Mutating a nanobody against a Bacillota glyoxalase superfamily protein

The target is a Glyoxalase/Bleomycin resistance protein/Dioxygenase superfamily protein from Bacillota: MLFQRIDTVFVLVPHLETAKGWYTKVLELPVLFEDVTNNRIVLKLGETPLTLWKTDTTYESNRPPHFNFFSEDIETAHSHLRNKGVTVEAIETYDSMSSFVFYDPFGNKLEVCSF

The starting nanobody, numbered sequentially like the target, is: EVQLVESGGGLVQPGGSLRLSCAASGFTFDEYAMYWVRQAPGKGLEWVATIYANGDDTYYVDSVKGRFTISRDNAKKSLYLQMNSLRAEDTAVYYCARIAKSGDSSSSSQVNGFYRGQGTLVTVSS

Predicted complex (target, then binder):
Amino acid sequence: MLFQRIDTVFVLVPHLETAKGWYTKVLELPVLFEDVTNNRIVLKLGETPLTLWKTDTTYESNRPPHFNFFSEDIETAHSHLRNKGVTVEAIETYDSMSSFVFYDPFGNKLEVCSF
Amino acid sequence: EVQLVESGGGLVQPGGSLRLSCAASGFTFDEYAMYWVRQAPGKGLEWVATIYANGDDTYYVDSVKGRFTISRDNAKKSLYLQMNSLRAEDTAVYYCARIAKSGDSSSSSQVNGFYRGQGTLVTVSS
């Protein structure tokens, strides 16, 4: 098999230092390493890291999430984010899967699921 | 209907100050994080600042940190941007914005997943 795994997921951000602060403090994702020369900071997230990538992209929040987080305790994840002031949507349950959408400070749409 | 109306733009010299205002209506203002975004002539939208619903947590693009202050008055349903030490590169149309959540109805005021107003022009020139 030529393609063996997803190596990372990217989140496009307008400013790396601000993004690092929020993702490490609010989502509690530790920094694995910083490659600021190439506009990237890699965060630890289970087996597949999350990479913050600075770009001068058009500012958009209406794209579907490219990936989702898994949480065994979606109610606690939801309350944690809401208590930190994060814009969250209601938890929805469909066919024994629960999920909710939240937004980072730049308007990136992200998702948590549980099953 | 969600409405956002920006005001306070104008022509100022470099080093000057302006205060932008945004009047919000049609939604429960104190439940939403609010945004300032800007668009320089011929360029895409740039995120400037975010303030969370309770007004305690603020985030800024690096180029405006220490010069711009985002604030809100939830009782007046108003968002503000105090801009000090203005530079030529701050010239742009400034928009007050709110996330359009997944369940929100489509509206002509939505752009790229945000509700925003018509904007207010800030020109920084000698």
């Amino acid at each position: 098999m030529l393609f063996q795994r997803i190596d990372t997921v990217f989140v496009l951000v307008p400013h790396l230092e601000t993004a690092k602060g929020w993702y490490t403090k609010v989502l509690e994702l530790p920094v694995l390493f910083e490659d600021v020369t190439n506009n990237r900071i890699v965060l630890k997230l289970g087996e597949t890291p999350l990479t913050l990538w600075k770009t001068d992209t058009t500012y958009e929040s209406n794209r579907p999430p490219h990936f989702n987080f898994f949480s065994e305790d979606i109610e606690t994840a939801h309350s944690h984010l809401r208590n930190k002031g994060v814009t969250v949507e209601a938890i929805e349950t469909y066919d024994s899967m629960s999920s909710f959408v939240f937004y980072d400070p730049f308007g990136n749409k992200l998702e948590v699921c549980s099953f | 209907e969600v409405q956002l109306v920006e005001s306070g733009g104008g022509l100022v010299q470099p080093g000057g100050s302006l205060r932008l205002s945004c009047a919000a209506s049609g939604f429960t203002f104190d439940e939403y994080a609010m945004y300032w975004v800007r668009q320089a002539p011929g360029k895409g939208l740039e995120w400037v600042a975010t303030i969370y619903a309770n007004g305690d947590d603020t985030y800024y693009v690096d180029s405006v940190k220490g010069r711009f202050t985002i604030s809100r008055d939830n009782a007046k349903k108003s968002l503000y941007l105090q801009m000090n030490s203005l530079r030529a590169e701050d010239t742009a149309v400034y928009y007050c914005a709110r996330i359009a959540k997944s369940g929100d109805s489509s509206s002509s005021s939505q752009v790229n997943g945000f509700y925003r107003g018509q904007g207010t022009l800030v020109t920084v020139s000698s």

Every structure and effect on binding here is computed, a prediction model's judgment of the interface rather than a measurement.

What do I99G and N112G do in the binder's CDR3? I99 rests on target Y103 and G107, and N112 holds the target's Y59–S61 loop. Predicted binding is weaker, so the starting design remains the incumbent, the best so far and the base for the next candidate. G99 has no steady partner and G112 keeps only a backbone hydrogen bond to target S61, suggesting that lost side-chain contact matters.

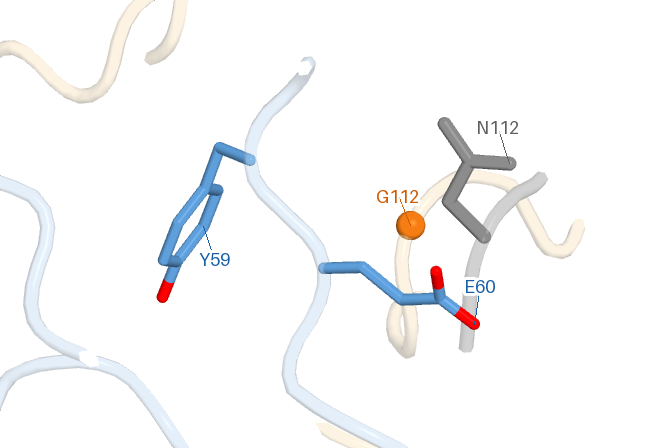
N112G near target Y59 and E60, with the old binder laid onto the new pose, the old side chain gray, the new residue orange and target residues blue. Dashes in these pictures mark polar contacts in a single prediction; a bond that most other predictions lack is treated as absent in the text.

How about Y52R with N112D? In CDR2, Y52 hydrogen-bonds to target W22 and lies against K84, G85 and V86, while N112 touches target E60 and its neighbors. The pair is predicted to destabilize the complex greatly. No reliable pose emerges, though like charges near target K84 and E60 may repel.

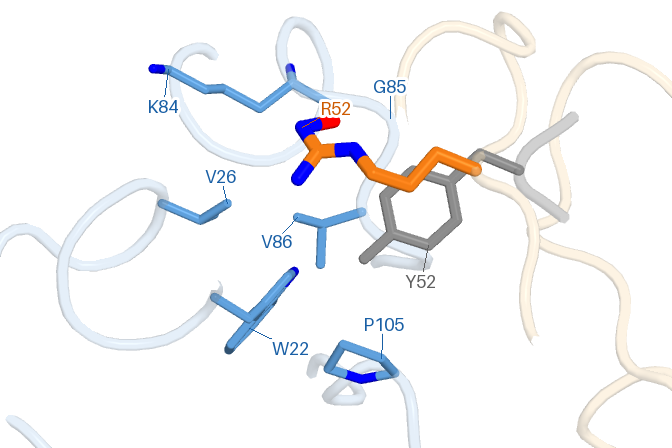
Y52R among target W22, K84, G85 and V86.

What follows from K101Y and F114L in CDR3? K101 bonds to the target's V88 backbone and touches E89, and F114 lies on target Y59 and S61. The modelled interaction gets weaker. Y101 retains only E89 and L114 only target Y59, losses that apparently outweigh new hydrogen bonds elsewhere.

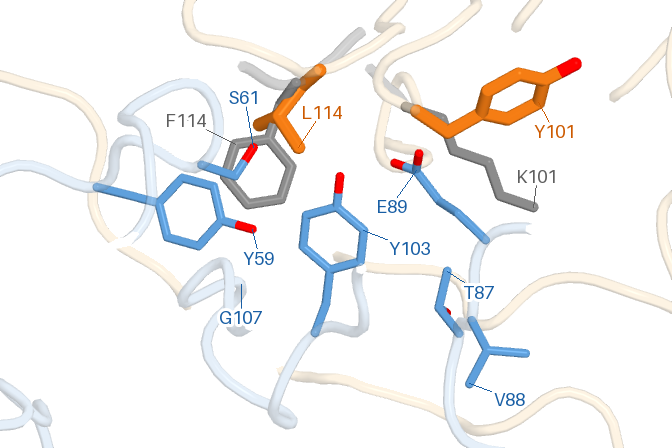
K101Y and F114L with target Y59, S61, V88 and E89.

What if CDR3 takes S102T and N112T? S102 hydrogen-bonds to target E89, and N112 to the backbone of target Y59 and S61. This candidate is inferior by the score. T102 keeps its bonds and adds one to target K109, but T112 only grazes the target loop, which may be the cost.

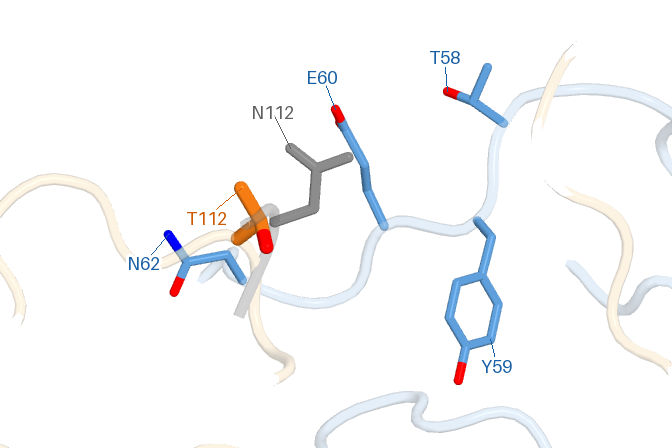
N112T beside target Y59, E60 and N62.

How do T50L and S102H fare? T50, in CDR2, touches target P105 and bonds to its backbone, while S102 holds target E89. Predicted binding is far weaker. The binder cannot be placed with confidence; perhaps replacing small hydroxyl side chains with bulkier ones costs bonds or causes crowding.

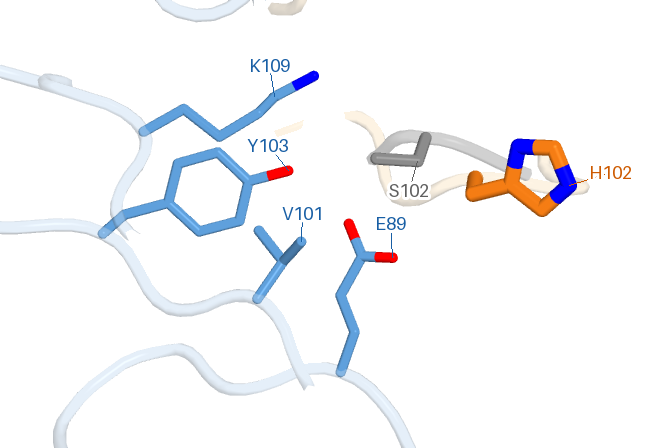
S102H near target E89, Y103 and K109.

What about A33L with S102N? A33, in CDR1, just brushes target T87, and S102 bonds to target E89. The pair is computed to be highly unfavorable. The pose is too uncertain for contacts to explain why.

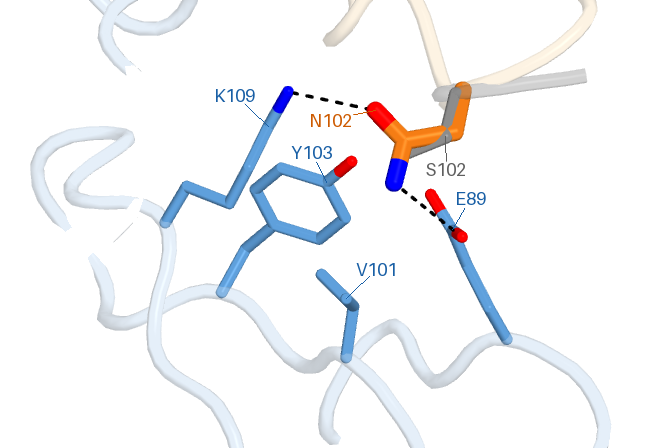
S102N near target E89, Y103 and K109.

What happens with Y59K and N112D? The binder's Y59, in CDR2, lies on target T18, W22 and P105, and N112 sits against target E60. The modelled interaction gets much weaker. No dependable pose results, but lost aromatic packing and repulsion from E60 are both plausible causes.

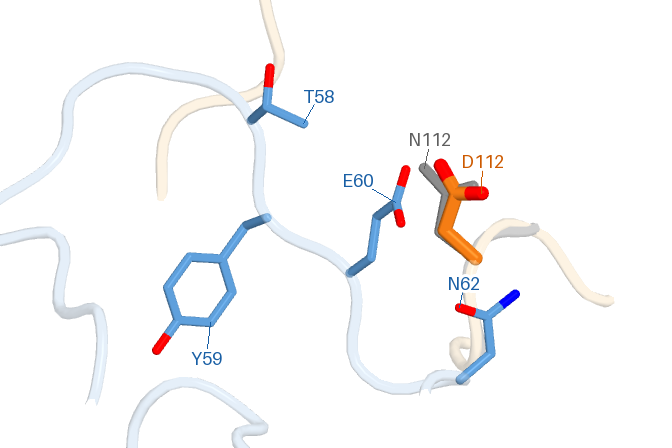
N112D beside target Y59, E60 and N62.

Where do T50Y and F114W lead? T50 bonds to the target's P105 backbone, and F114 contacts target Y59 and S61. The pair is predicted to stabilize the complex, and this candidate becomes the incumbent. Y50 still touches P105, whose backbone now bonds to binder W47. W114 hydrogen-bonds to the target's Y59 backbone and reaches G107, while binder D57 gains a salt bridge with target K25. The larger aromatics probably fill the interface better, though neither can be credited alone.

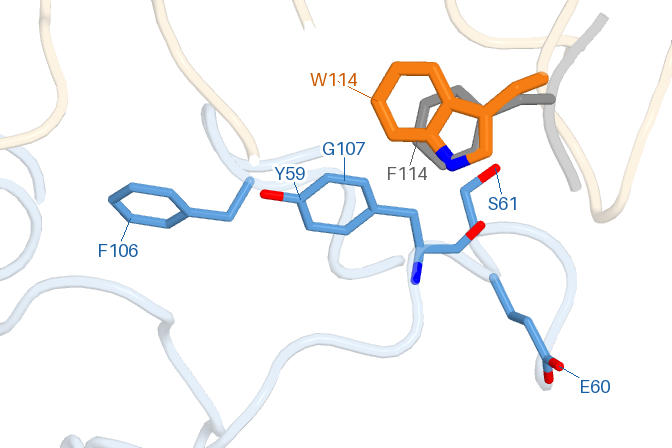
F114W with target Y59, S61, F106 and G107.

What do D57L and S102F change? D57, in CDR2, pairs with target K25, and S102 now bonds to target E89 and K109. Predicted binding is much weaker. L57 finds no lasting contact and F102 keeps only its backbone bond to E89, so these charged partners seem to need polar side chains.

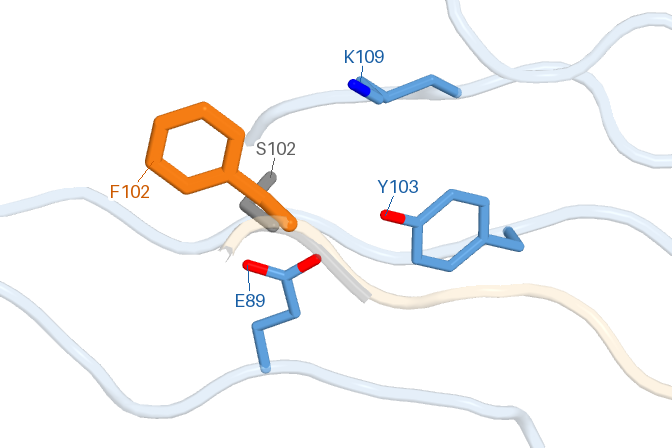
S102F facing target E89, Y103 and K109.

What does I99V do alone? In the incumbent, this CDR3 isoleucine touches only target Y103. The modelled interaction gets stronger, and the mutation is carried forward. V99 contacts target T87 as well as Y103, and binder Y32 and Y35 gain packing. The shorter side chain may let the surfaces settle closer.

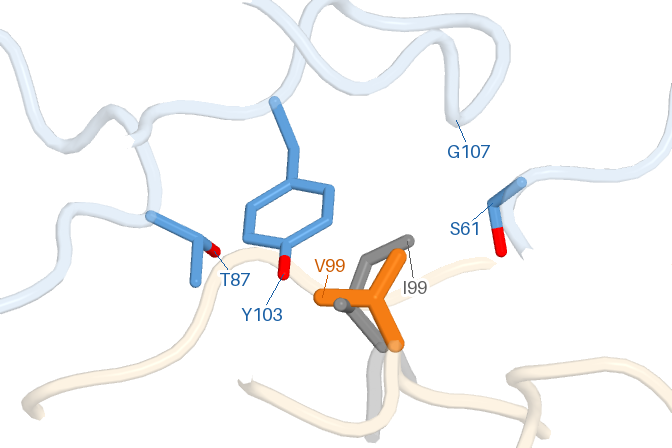
I99V near target T87 and Y103.

How do V99K and K101P play out in CDR3? V99 lies on target T87 and Y103, and K101 bonds to the target's V88 backbone. The candidate is far inferior by the score. K99 reaches target G107 but leaves T87, P101 loses the V88 bond, and CDR2 sheds contacts. A charge in a packed site or a stiffened loop could be responsible.

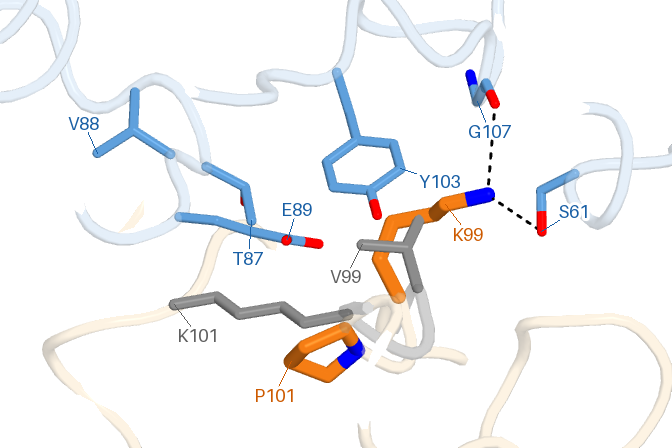
V99K and K101P with target T87, V88, Y103 and G107.

What is the effect of Y50N, at the CDR2 tyrosine resting on target P105? It is predicted to destabilize the complex severely. N50 still touches P105, but binder A53 and N54 lose their bonds to target G85 and N83. The large ring likely helps hold CDR2 in place.

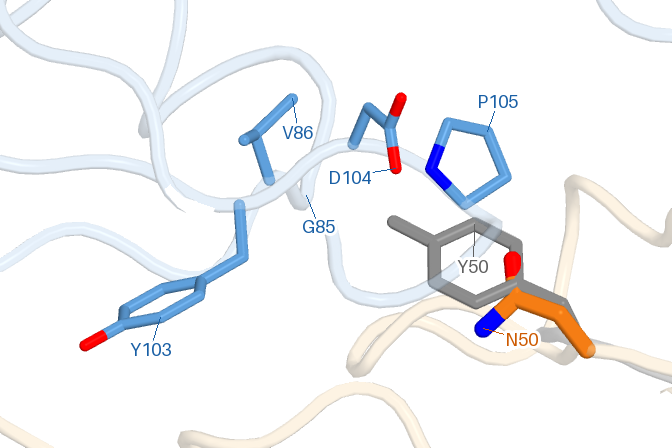
Y50N near target G85, V86 and P105.

What if CDR2 takes Y52R and Y59R? Both tyrosines contact target W22, with Y52 also on target K84–V86 and binder Y59 on target T18. Predicted binding is far weaker. There is no trustworthy pose; positive charges may suit this partly nonpolar, lysine-flanked patch poorly.

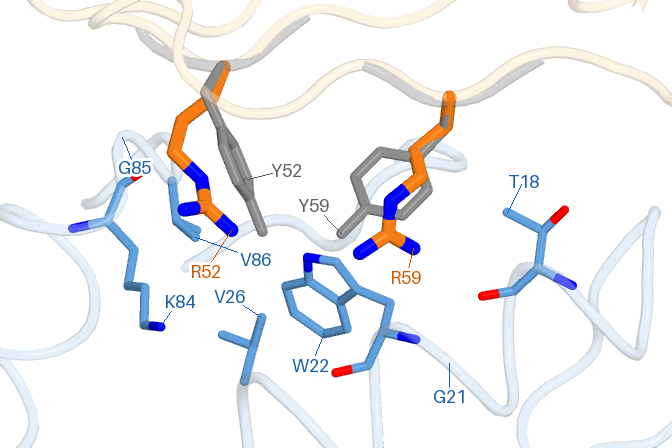
Y52R and Y59R laid onto the earlier design's pose, near target T18, W22 and K84.

What comes of S102K and G113R in CDR3? S102 bonds to target E89 and K109, and the G113 backbone to target S61. The pair is computed to be strongly unfavorable. K102 trades serine's side-chain bonds for a salt bridge with target E92, and R113 leaves S61 for target F106–N108. The new bonds apparently do not make up for the old.

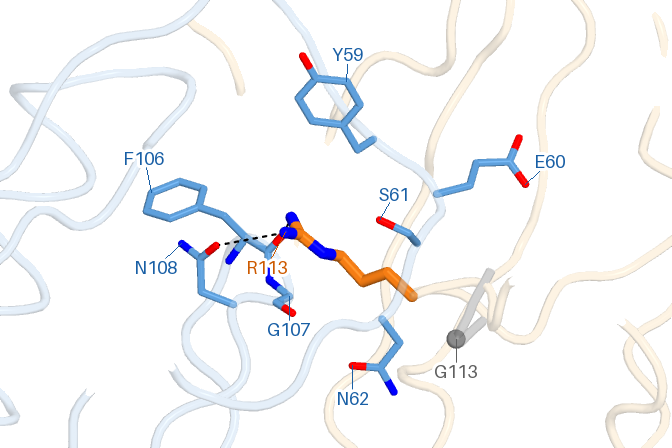
G113R among target S61, F106, G107 and N108.

How about Y52L with K101L? Y52 bonds to target W22 and covers K84–V86, while K101 contacts target V88 and E89. Predicted binding is stronger, and both mutations join the incumbent. L52 keeps target G85 and V86, binder Y50 takes over the W22 bond, and L101 lies against target E89 and Y103. Leucine plausibly supplies compact packing, but the two effects cannot be separated.

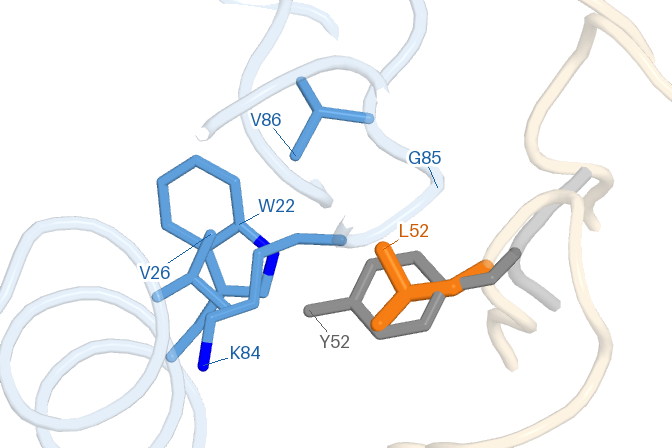
Y52L beside target W22, G85 and V86.

What do E31Q and A53D bring? E31, in CDR1, forms a salt bridge with target R82, and A53, in CDR2, pairs backbones with target G85. The modelled interaction gets far weaker. Q31 loses the bridge, and although D53 holds G85, binder Y50 and N54 lose their bonds to target W22 and N83. The missing charge pair, a disturbed CDR2 or both may explain it.

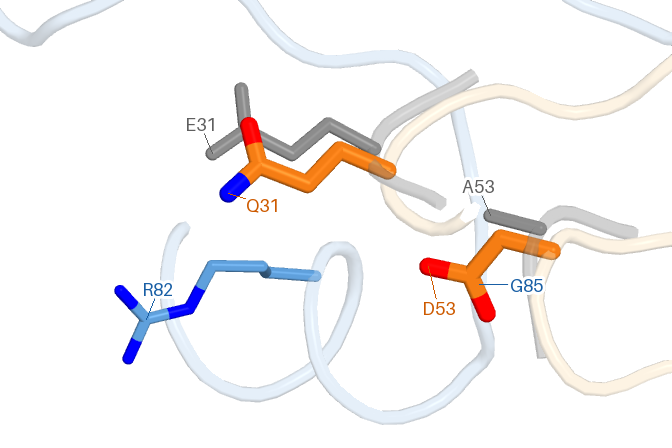
A53D and E31Q with target G85 and R82.

How do Y50T and L101F compare with the incumbent? Y50 engages target W22 and P105, and L101 target E89 and Y103. The candidate is greatly inferior by the score. T50 regains its P105 backbone bond but gives up W22, while F101 spreads onto target T87 and V88. CDR2 loses other contacts, as with Y50N, which points tentatively to the missing tyrosine.

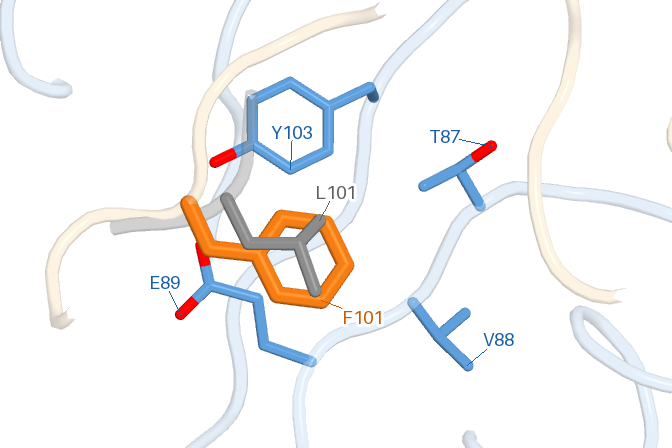
L101F against target T87, V88, E89 and Y103.

What does Y59F do to the binder's CDR2 contact with target T18 and W22? Predicted binding is essentially unchanged, and the incumbent keeps its tyrosine. F59 touches the same residues, suggesting that the hydroxyl adds little.

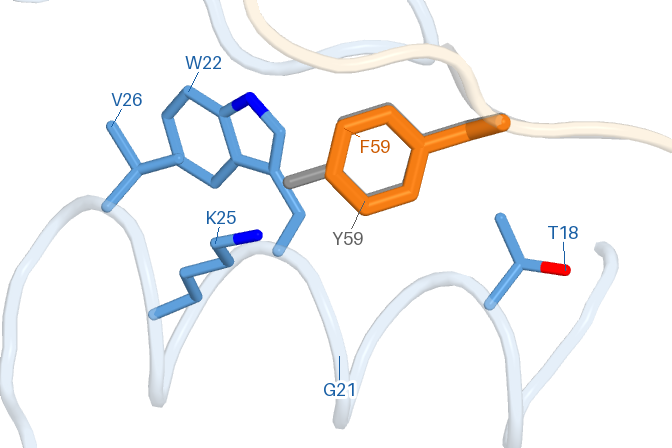
Y59F near target T18 and W22.

The best design carries T50Y, Y52L, I99V, K101L and F114W, with a confidently modelled interface and far stronger predicted binding than the start: EVQLVESGGGLVQPGGSLRLSCAASGFTFDEYAMYWVRQAPGKGLEWVAYILANGDDTYYVDSVKGRFTISRDNAKKSLYLQMNSLRAEDTAVYYCARVALSGDSSSSSQVNGWYRGQGTLVTVSS

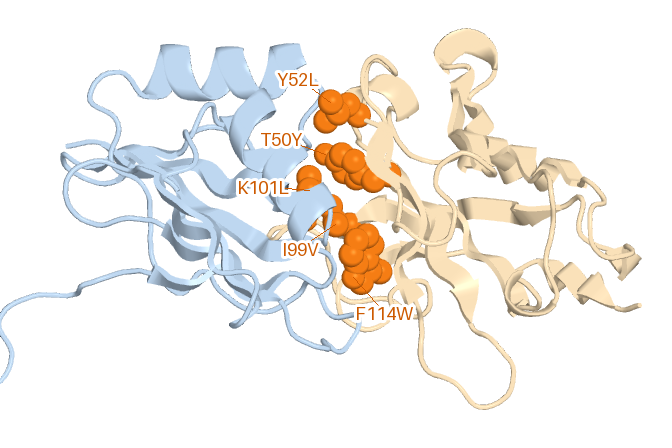
The final complex, with the target pale blue, the binder pale orange and side chains that differ from the start as orange spheres.

For this target, the predictions favor aromatic side chains at the binder's core contacts: Y50 on target W22 and P105, tyrosine or phenylalanine at 59 on target T18 and W22, and W114 between the target's Y59 and F106 loops. Framework W47 supports them, though it is untested. Compact nonpolar residues suit binder positions 52, 99 and 101, facing target G85–E89 and Y103. Single mutations isolate the preferences at 50, 59 and 99; the others rest on pairs.

The predictions also favor keeping the binder's polar contacts: acidic E31 and D57 opposite target R82 and K25, small S102 at target E89 and K109, and N112 along target E60 and S61. They argue against shrinking Y50 and, with the caution due to paired mutations, against stripping CDR3 contacts to glycine, adding bulk at 102, or introducing charges at binder positions 52, 53, 59, 99, 112 and 113.